User: What surface of the target does this minibinder cover? The target is Dps, a DNA starvation/stationary phase protection protein from an unclassified euryarchaeote.

Target: MGGFMERAKRRKEGAALNRNVQERLVRGLNLNLANMTSMATAYKQAHWNLQGPGFAQLHELFDRFADQTREYADLVAERAVQLHGTSHGTIEGAVKETTLSPFPLDEHRQDVLLAALVERASAAIAEIRGGIDASEEDLPTQDVYIEIARGLEKQEWMLRSHLTG

Starting binder: NKRLKEALREYAKYAAEQLISKIKNGYSIGNPEHQFARVLRYASKKTLKKMLKELKKYKTPEAKKLYKILKKVLKNQ

Co-folded model of the target and the binder:
């Protein structure tokens, strides 16, 4: 009873989602967790160090975007666990796995901080949209990616708008 | 957008300087194909060539990896 039935259950669960697909989805969710973690800390860094004519507005905007991005980190982390994986949300993991370029530490110039945030948001959006494409076999995971894509694309649009003209 | 392009060039210059500093001081540069290739596309040819010249001074595996990536980035400009 025990060993055979337990192995049959594991095969059925893997066959239902396909183990290869499940593992790929979890890896993608953890990559995006690293990116959301990296983005959130960069928004706080910019929030603390920003100087310039847009200070009052951007100080608040960056803080709001940091909060939104941490909520997105939570979405991908919890989805990975719901798919029977493990979320990898440590600082050490984010440093190792993120696809985002380093954020300037000693930068106060509004335009440079904005450009860095735009480039990093664009890179994060590319990974999220890759997740949409990779998750067609699991619509609830795809729906998580679509929500985040809409949110990040709005962030990028608002950031770019400060650099027009 | 001229303003955005100028700011991205400044950011790319920062990223290039950080990478060289890490190589010089023996620090890890992570996975440079993931973390730097996108931003280095905005770097000037002058910045990229300066990086290549500096990287020739180092024989570490990380310096060699970065050198190959920069050659590819420069070739595609």
């Amino acid at each position: 009873m025990g060993g055979f039935m337990e192995r049959a259950k594991r095969r059925k669960e893997g066959a239902a989602l396909n183990r290869n697909v499940q593992e790929r989805l979890v890896r993608g969710l953890n990559l995006n967790l690293a990116n959301m973690t990296s983005m959130a800390t960069a928004y706080k860094q910019a929030h603390w160090n920003l100087q310039g004519p847009g200070f009052a507005q951007l100080h608040e905007l960056f803080d709001r975007f940091a909060d939104q991005t941490r909520e997105y980190a939570d979405l991908v982390a919890e989805r990975a666990v719901q798919l029977h994986g493990t979320s990898h949300g440590t600082i050490e993991g984010a440093v190792k796995e993120t696809t985002l370029s380093p954020f300037p530490l000693d930068e106060h110039r509004q335009d440079v901080l904005l450009a860095a945030l735009v480039e990093r948001a664009s890179a994060a959006i590319a990974e999220i949209r890759g997740g949409i494409d990779a998750s067609e076999e699991d619509l609830p995971t795809q729906d998580v990616y679509i929500e985040i894509a809409r949110g990040l694309e709005k962030q990028e649009w608002m950031l770019r708008s400060h650099l027009t003209g | 957008n001229k303003r955005l392009k100028e700011a991205l060039r400044e950011y790319a210059k920062y990223a290039a300087e950080q990478l060289i500093s890490k190589i010089k001081n023996g620090y890890s540069i992570g996975n440079p194909e993931h973390q730097f290739a996108r931003v280095l596309r905005y770097a000037s040819k002058k910045t990229l060539k300066k990086m290549l010249k500096e990287l020739k001074k180092y024989k570490t595996p990380e310096a060699k990896k970065l050198y190959k990536i920069l050659k590819k980035v420069l070739k595609n400009q």

Model: It covers a helical face and the loop beside it. Binder helix 1 lies across target D111, V112, A115 and E119, with L163 near its start, while helix 2 meets the target loop from T98 to P102. Every structure and binding effect here is computed, not measured.

User: What does R38N do in binder helix 2?

Model: Predicted binding is essentially unchanged, so the working design keeps R38. Arginine forms a salt bridge with target E119, hydrogen-bonds to S122 and rests against A123. The shorter, neutral asparagine only grazes E119. The contacts don't explain why this costs so little.

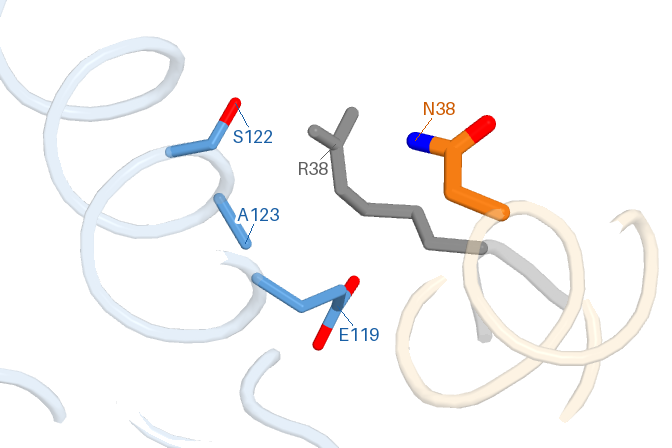
R38N near target E119, S122 and A123, with the old side chain gray, the new one orange and target residues blue. In every panel, a dashed line is a polar contact in that particular model; the text follows the consensus of the predictions, so the two can differ.

User: And L4F+E10P+Q35N?

Model: Predicted affinity falls, and the set is dropped. In helix 1, F4 adds target V118 to leucine's contacts, but P10 loses the salt bridge to target R109 and may distort the helix. In helix 2, N35 hydrogen-bonds to target T99, replacing bonds to T98 and S101. No single substitution can be blamed.

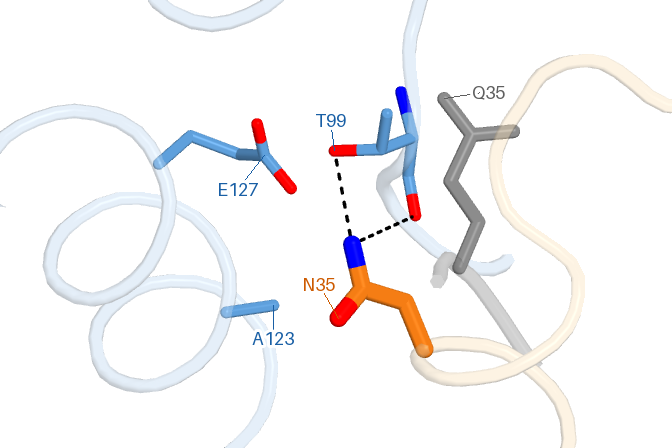
Q35N with target T99, A123 and E127, the old binder laid onto the new pose.

User: What about N1M+R3W+Q35H?

Model: This variant is far less likely to bind, by the model, and cannot be placed reliably. It replaces side chains that pair with the target: N1 with the L163 backbone, R3 with D111, and Q35 with the T98 backbone. Their combined loss may be the cause.

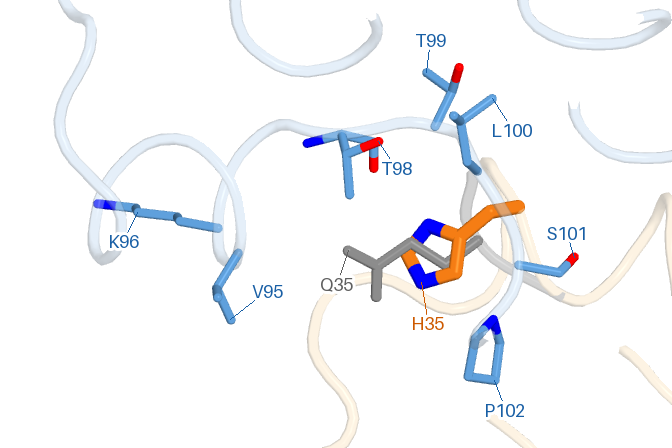
Q35H laid onto the earlier design's pose, by target residues V95 to P102.

User: How does Y11W+F36Y+Y42F fare?

Model: Predicted binding stays about level, so it isn't adopted. W11 keeps tyrosine's contacts, including the hydrogen bond to the target's P102 backbone, and also reaches S101 and R120. Y36 still meets target P102, and F42 sits more firmly against E119. Losses elsewhere, such as binder L4 leaving target L163, may offset these gains.

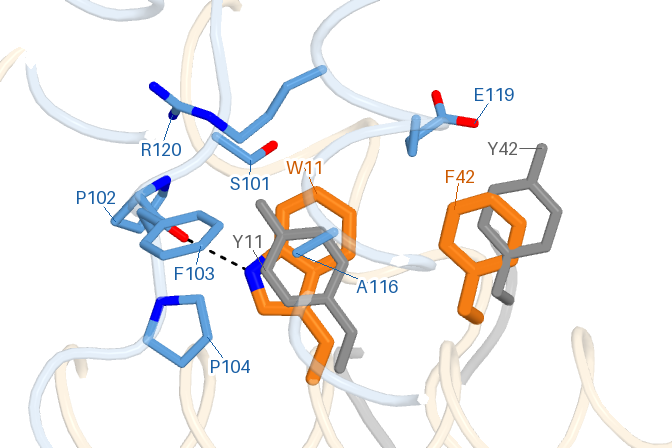
Y11W and Y42F with target S101 to P104, A116, E119 and R120.

User: What happens with R3Y, early in helix 1?

Model: It is predicted to impair binding. Arginine pairs with target D111 and leans on L163, whereas uncharged tyrosine touches G165 instead. Binder L4 also loses target A115.

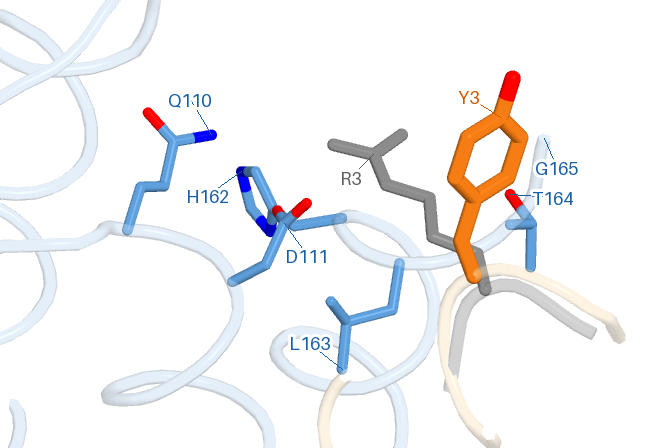
R3Y beside target D111, L163 and G165.

User: And R3M?

Model: It is a poorer predicted binder. Methionine touches target D111 but cannot form the salt bridge, and the L163 contact goes. Both replacements lose the same interactions, suggesting that arginine's charge and reach matter. R3 stays.

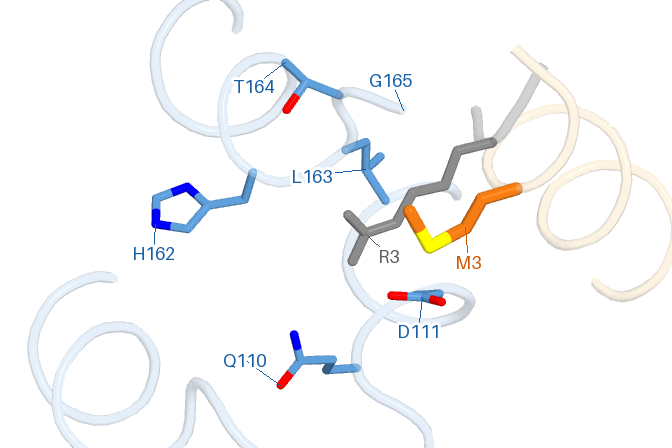
R3M beside target D111 and L163.

User: What does N1D do at the binder's tip?

Model: Predicted affinity hardly moves, and N1 is retained. Aspartate lacks asparagine's donor group and loses the hydrogen bond to the target's L163 backbone, so that bond seems dispensable.

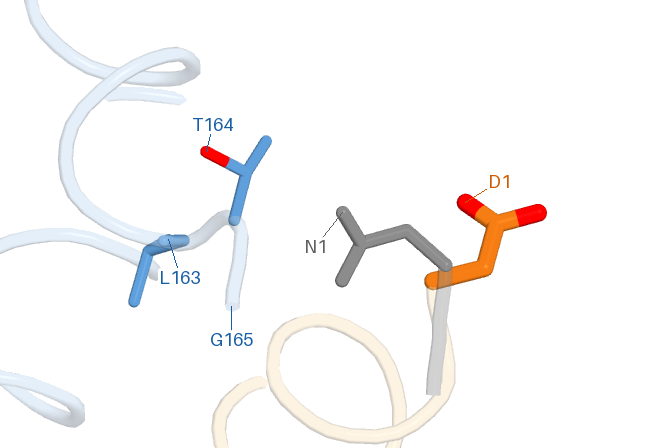
N1D near target L163, T164 and G165.

User: What comes of H34K+V39I+T47S?

Model: Predicted binding is improved, and this becomes the working design. In helix 2, K34 rests against target T99 as histidine does, while I39 only brushes S101, valine's partner, and E119. Position 47, in helix 3, makes no lasting target contact either way. Binder R38 switches a hydrogen bond from target S122 to S101. That may help, but no substitution can be credited alone.

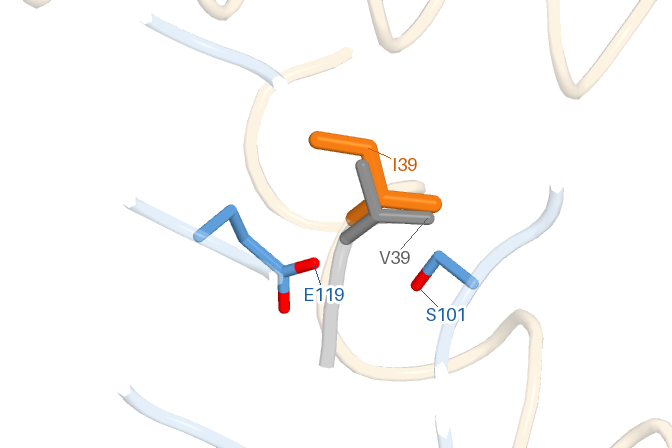
V39I with target S101 and E119.

User: What about Y14I in helix 1?

Model: Predicted affinity rises, so I14 joins the working design. Tyrosine lies against target F103 and P104 and hydrogen-bonds to the F103 backbone. Isoleucine keeps only P104, a good nonpolar partner, and binder Y11 loses a bond to the target's S101 backbone. However, binder Q18 gains one to the L105 backbone, perhaps because the smaller neighbor lets it approach.

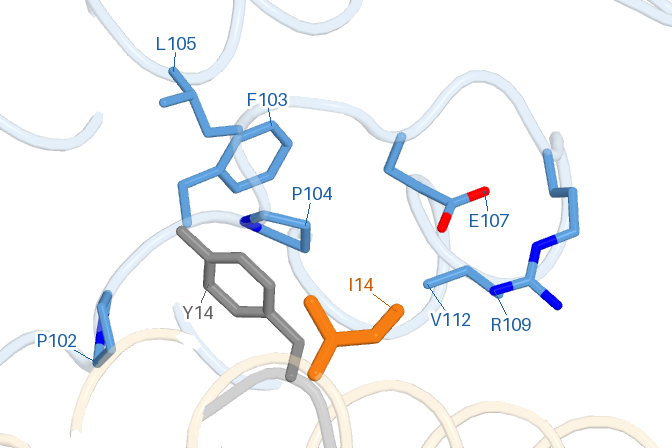
Y14I beside target P102 to L105, R109 and V112.

User: And S28A, in a binder loop?

Model: Predicted binding is about the same, and S28 remains. Neither residue has a stable target contact.

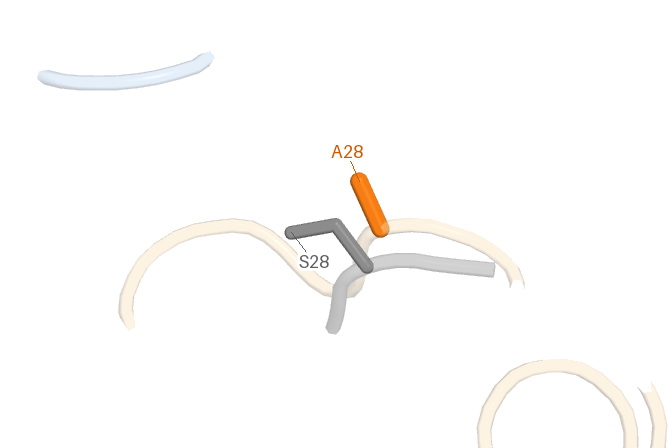
S28A, with no target residue close enough to draw.

User: How about L4N+E10P+F36L?

Model: Predicted binding is sharply reduced, with no trustworthy placement on the target. N4 puts a polar group where leucine meets target A115 and L163, P10 removes the charge facing R109, and L36 removes the ring against P102. Any could contribute, so all are left behind.

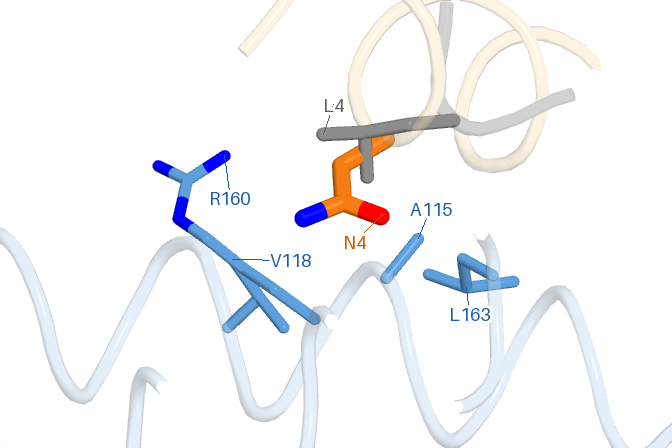
L4N laid onto the earlier design's pose, near target A115, V118, R160 and L163.

User: What does A7S+E10N+A15L give?

Model: A much poorer predicted binder, whose position is uncertain, so it is discarded. All three lie in helix 1. A7 fits against target D111, E10 pairs with R109, and A15 just reaches P102. Added polarity, lost charge or crowding could each be responsible.

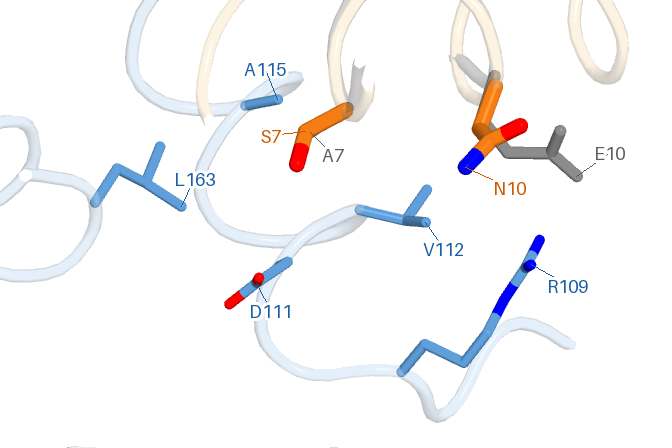
A7S and E10N with target R109, D111, V112, A115 and L163.

User: What does R38N do in the present working design?

Model: It is predicted to impair binding, so R38 stays. Arginine now hydrogen-bonds to target S101 and the T99 backbone while pairing with E119. Asparagine again only skims E119. The substitution is neutral in the starting design, so arginine's value plausibly comes from its newer role linking the target's loop and helix.

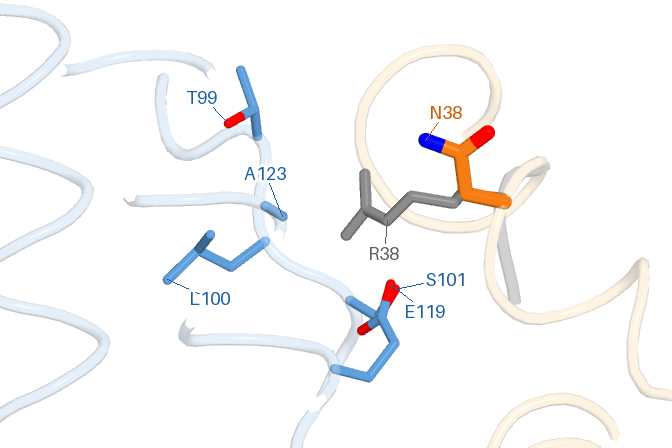
R38N with target T99, S101, E119 and A123.

User: And K65S, in helix 4?

Model: Predicted binding is effectively unchanged, and K65 is kept. Neither side chain engages the target consistently.

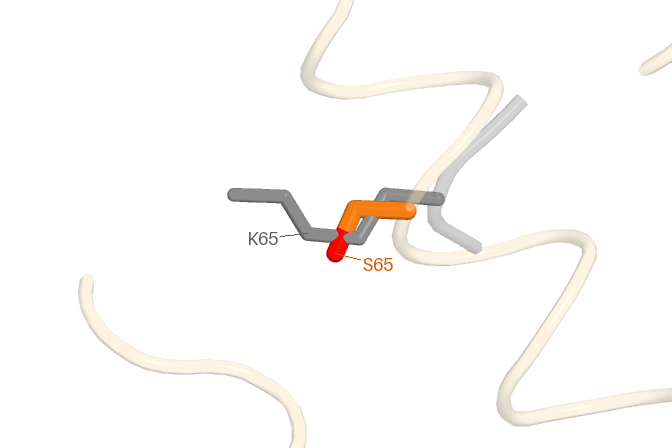
K65S, with no target residue near enough to show.

User: What happens with L4M+Y11A+Y42F?

Model: It is less likely to bind, by the model, and isn't carried forward. A11 keeps only target A116, losing P104, E119 and the bond to P102. M4 trades target A115 for R160, position 42 still grazes E119, and binder R38 loses its bonds to the target loop. Removing the Y11 ring is a likely cause, though this step doesn't isolate it.

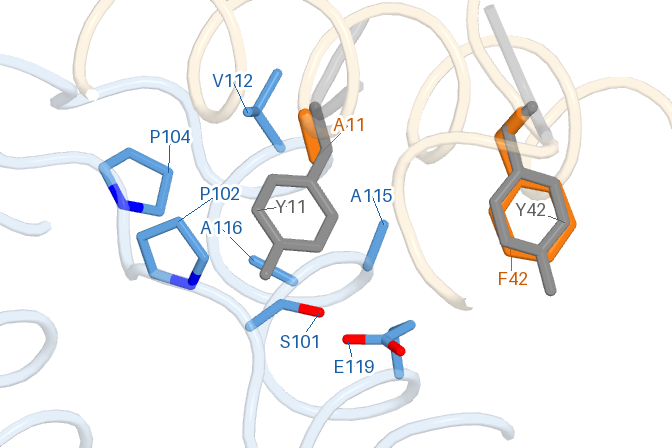
Y11A and Y42F with target P102, P104, A116 and E119.

User: What about L70V, in helix 4?

Model: It is a better predicted binder and becomes the working design. Neither residue holds a target contact. Elsewhere, binder N31 gains a hydrogen bond to the target's K96 backbone, and I39 loses contact with E119. The effect is presumably indirect, and the contacts don't reveal how it arises.

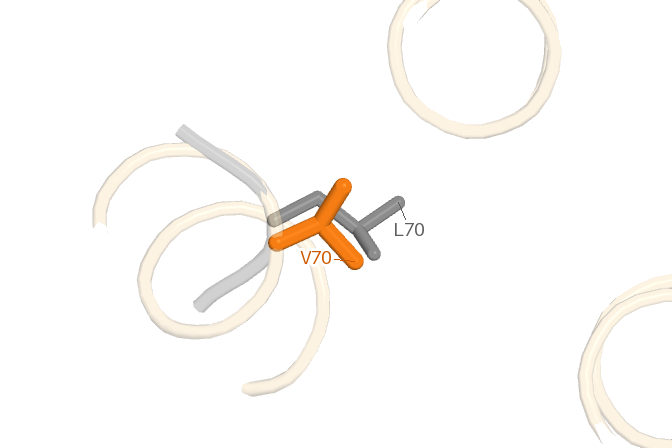
L70V, with no target residue within drawing range.

User: Where does that leave the design?

Model: The best design carries Y14I+H34K+V39I+T47S+L70V. It is far more likely to bind than the start, by the model, and its interface is predicted with confidence.

Final binder: NKRLKEALREYAKIAAEQLISKIKNGYSIGNPEKQFARILRYASKKSLKKMLKELKKYKTPEAKKLYKIVKKVLKNQ

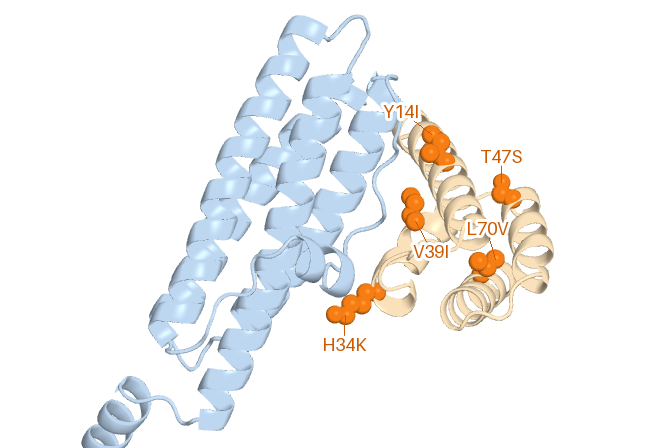
The final complex, target pale blue and binder pale orange, with side chains that differ from the start as orange spheres.

User: So what does this target want from a binder?

Model: Along helix 1, the predictions favor arginine at position 3 for target D111 and, less certainly, glutamate at 10 for R109. Nonpolar L4 and L8 cover target A115, with small A7 against D111. Position 11 suits a large aromatic that can hydrogen-bond to the target's P102 backbone. Isoleucine is preferred to tyrosine at 14, against target P104, with Q18 bonding to the nearby backbone.

Along helix 2, the favored design pairs K34 with target E97, bonds Q35 to the V95 and T98 backbone, and sets F36 against P102 and I39 against S101. R38 bridges the target loop and E119.

The predictions argue against uncharged residues at binder position 3 and against shortening R38 once it reaches the loop. Proline or asparagine at 10, a polar residue at 4, alanine at 11 and replacements for Q35 also look risky, though that evidence comes only from combined substitutions.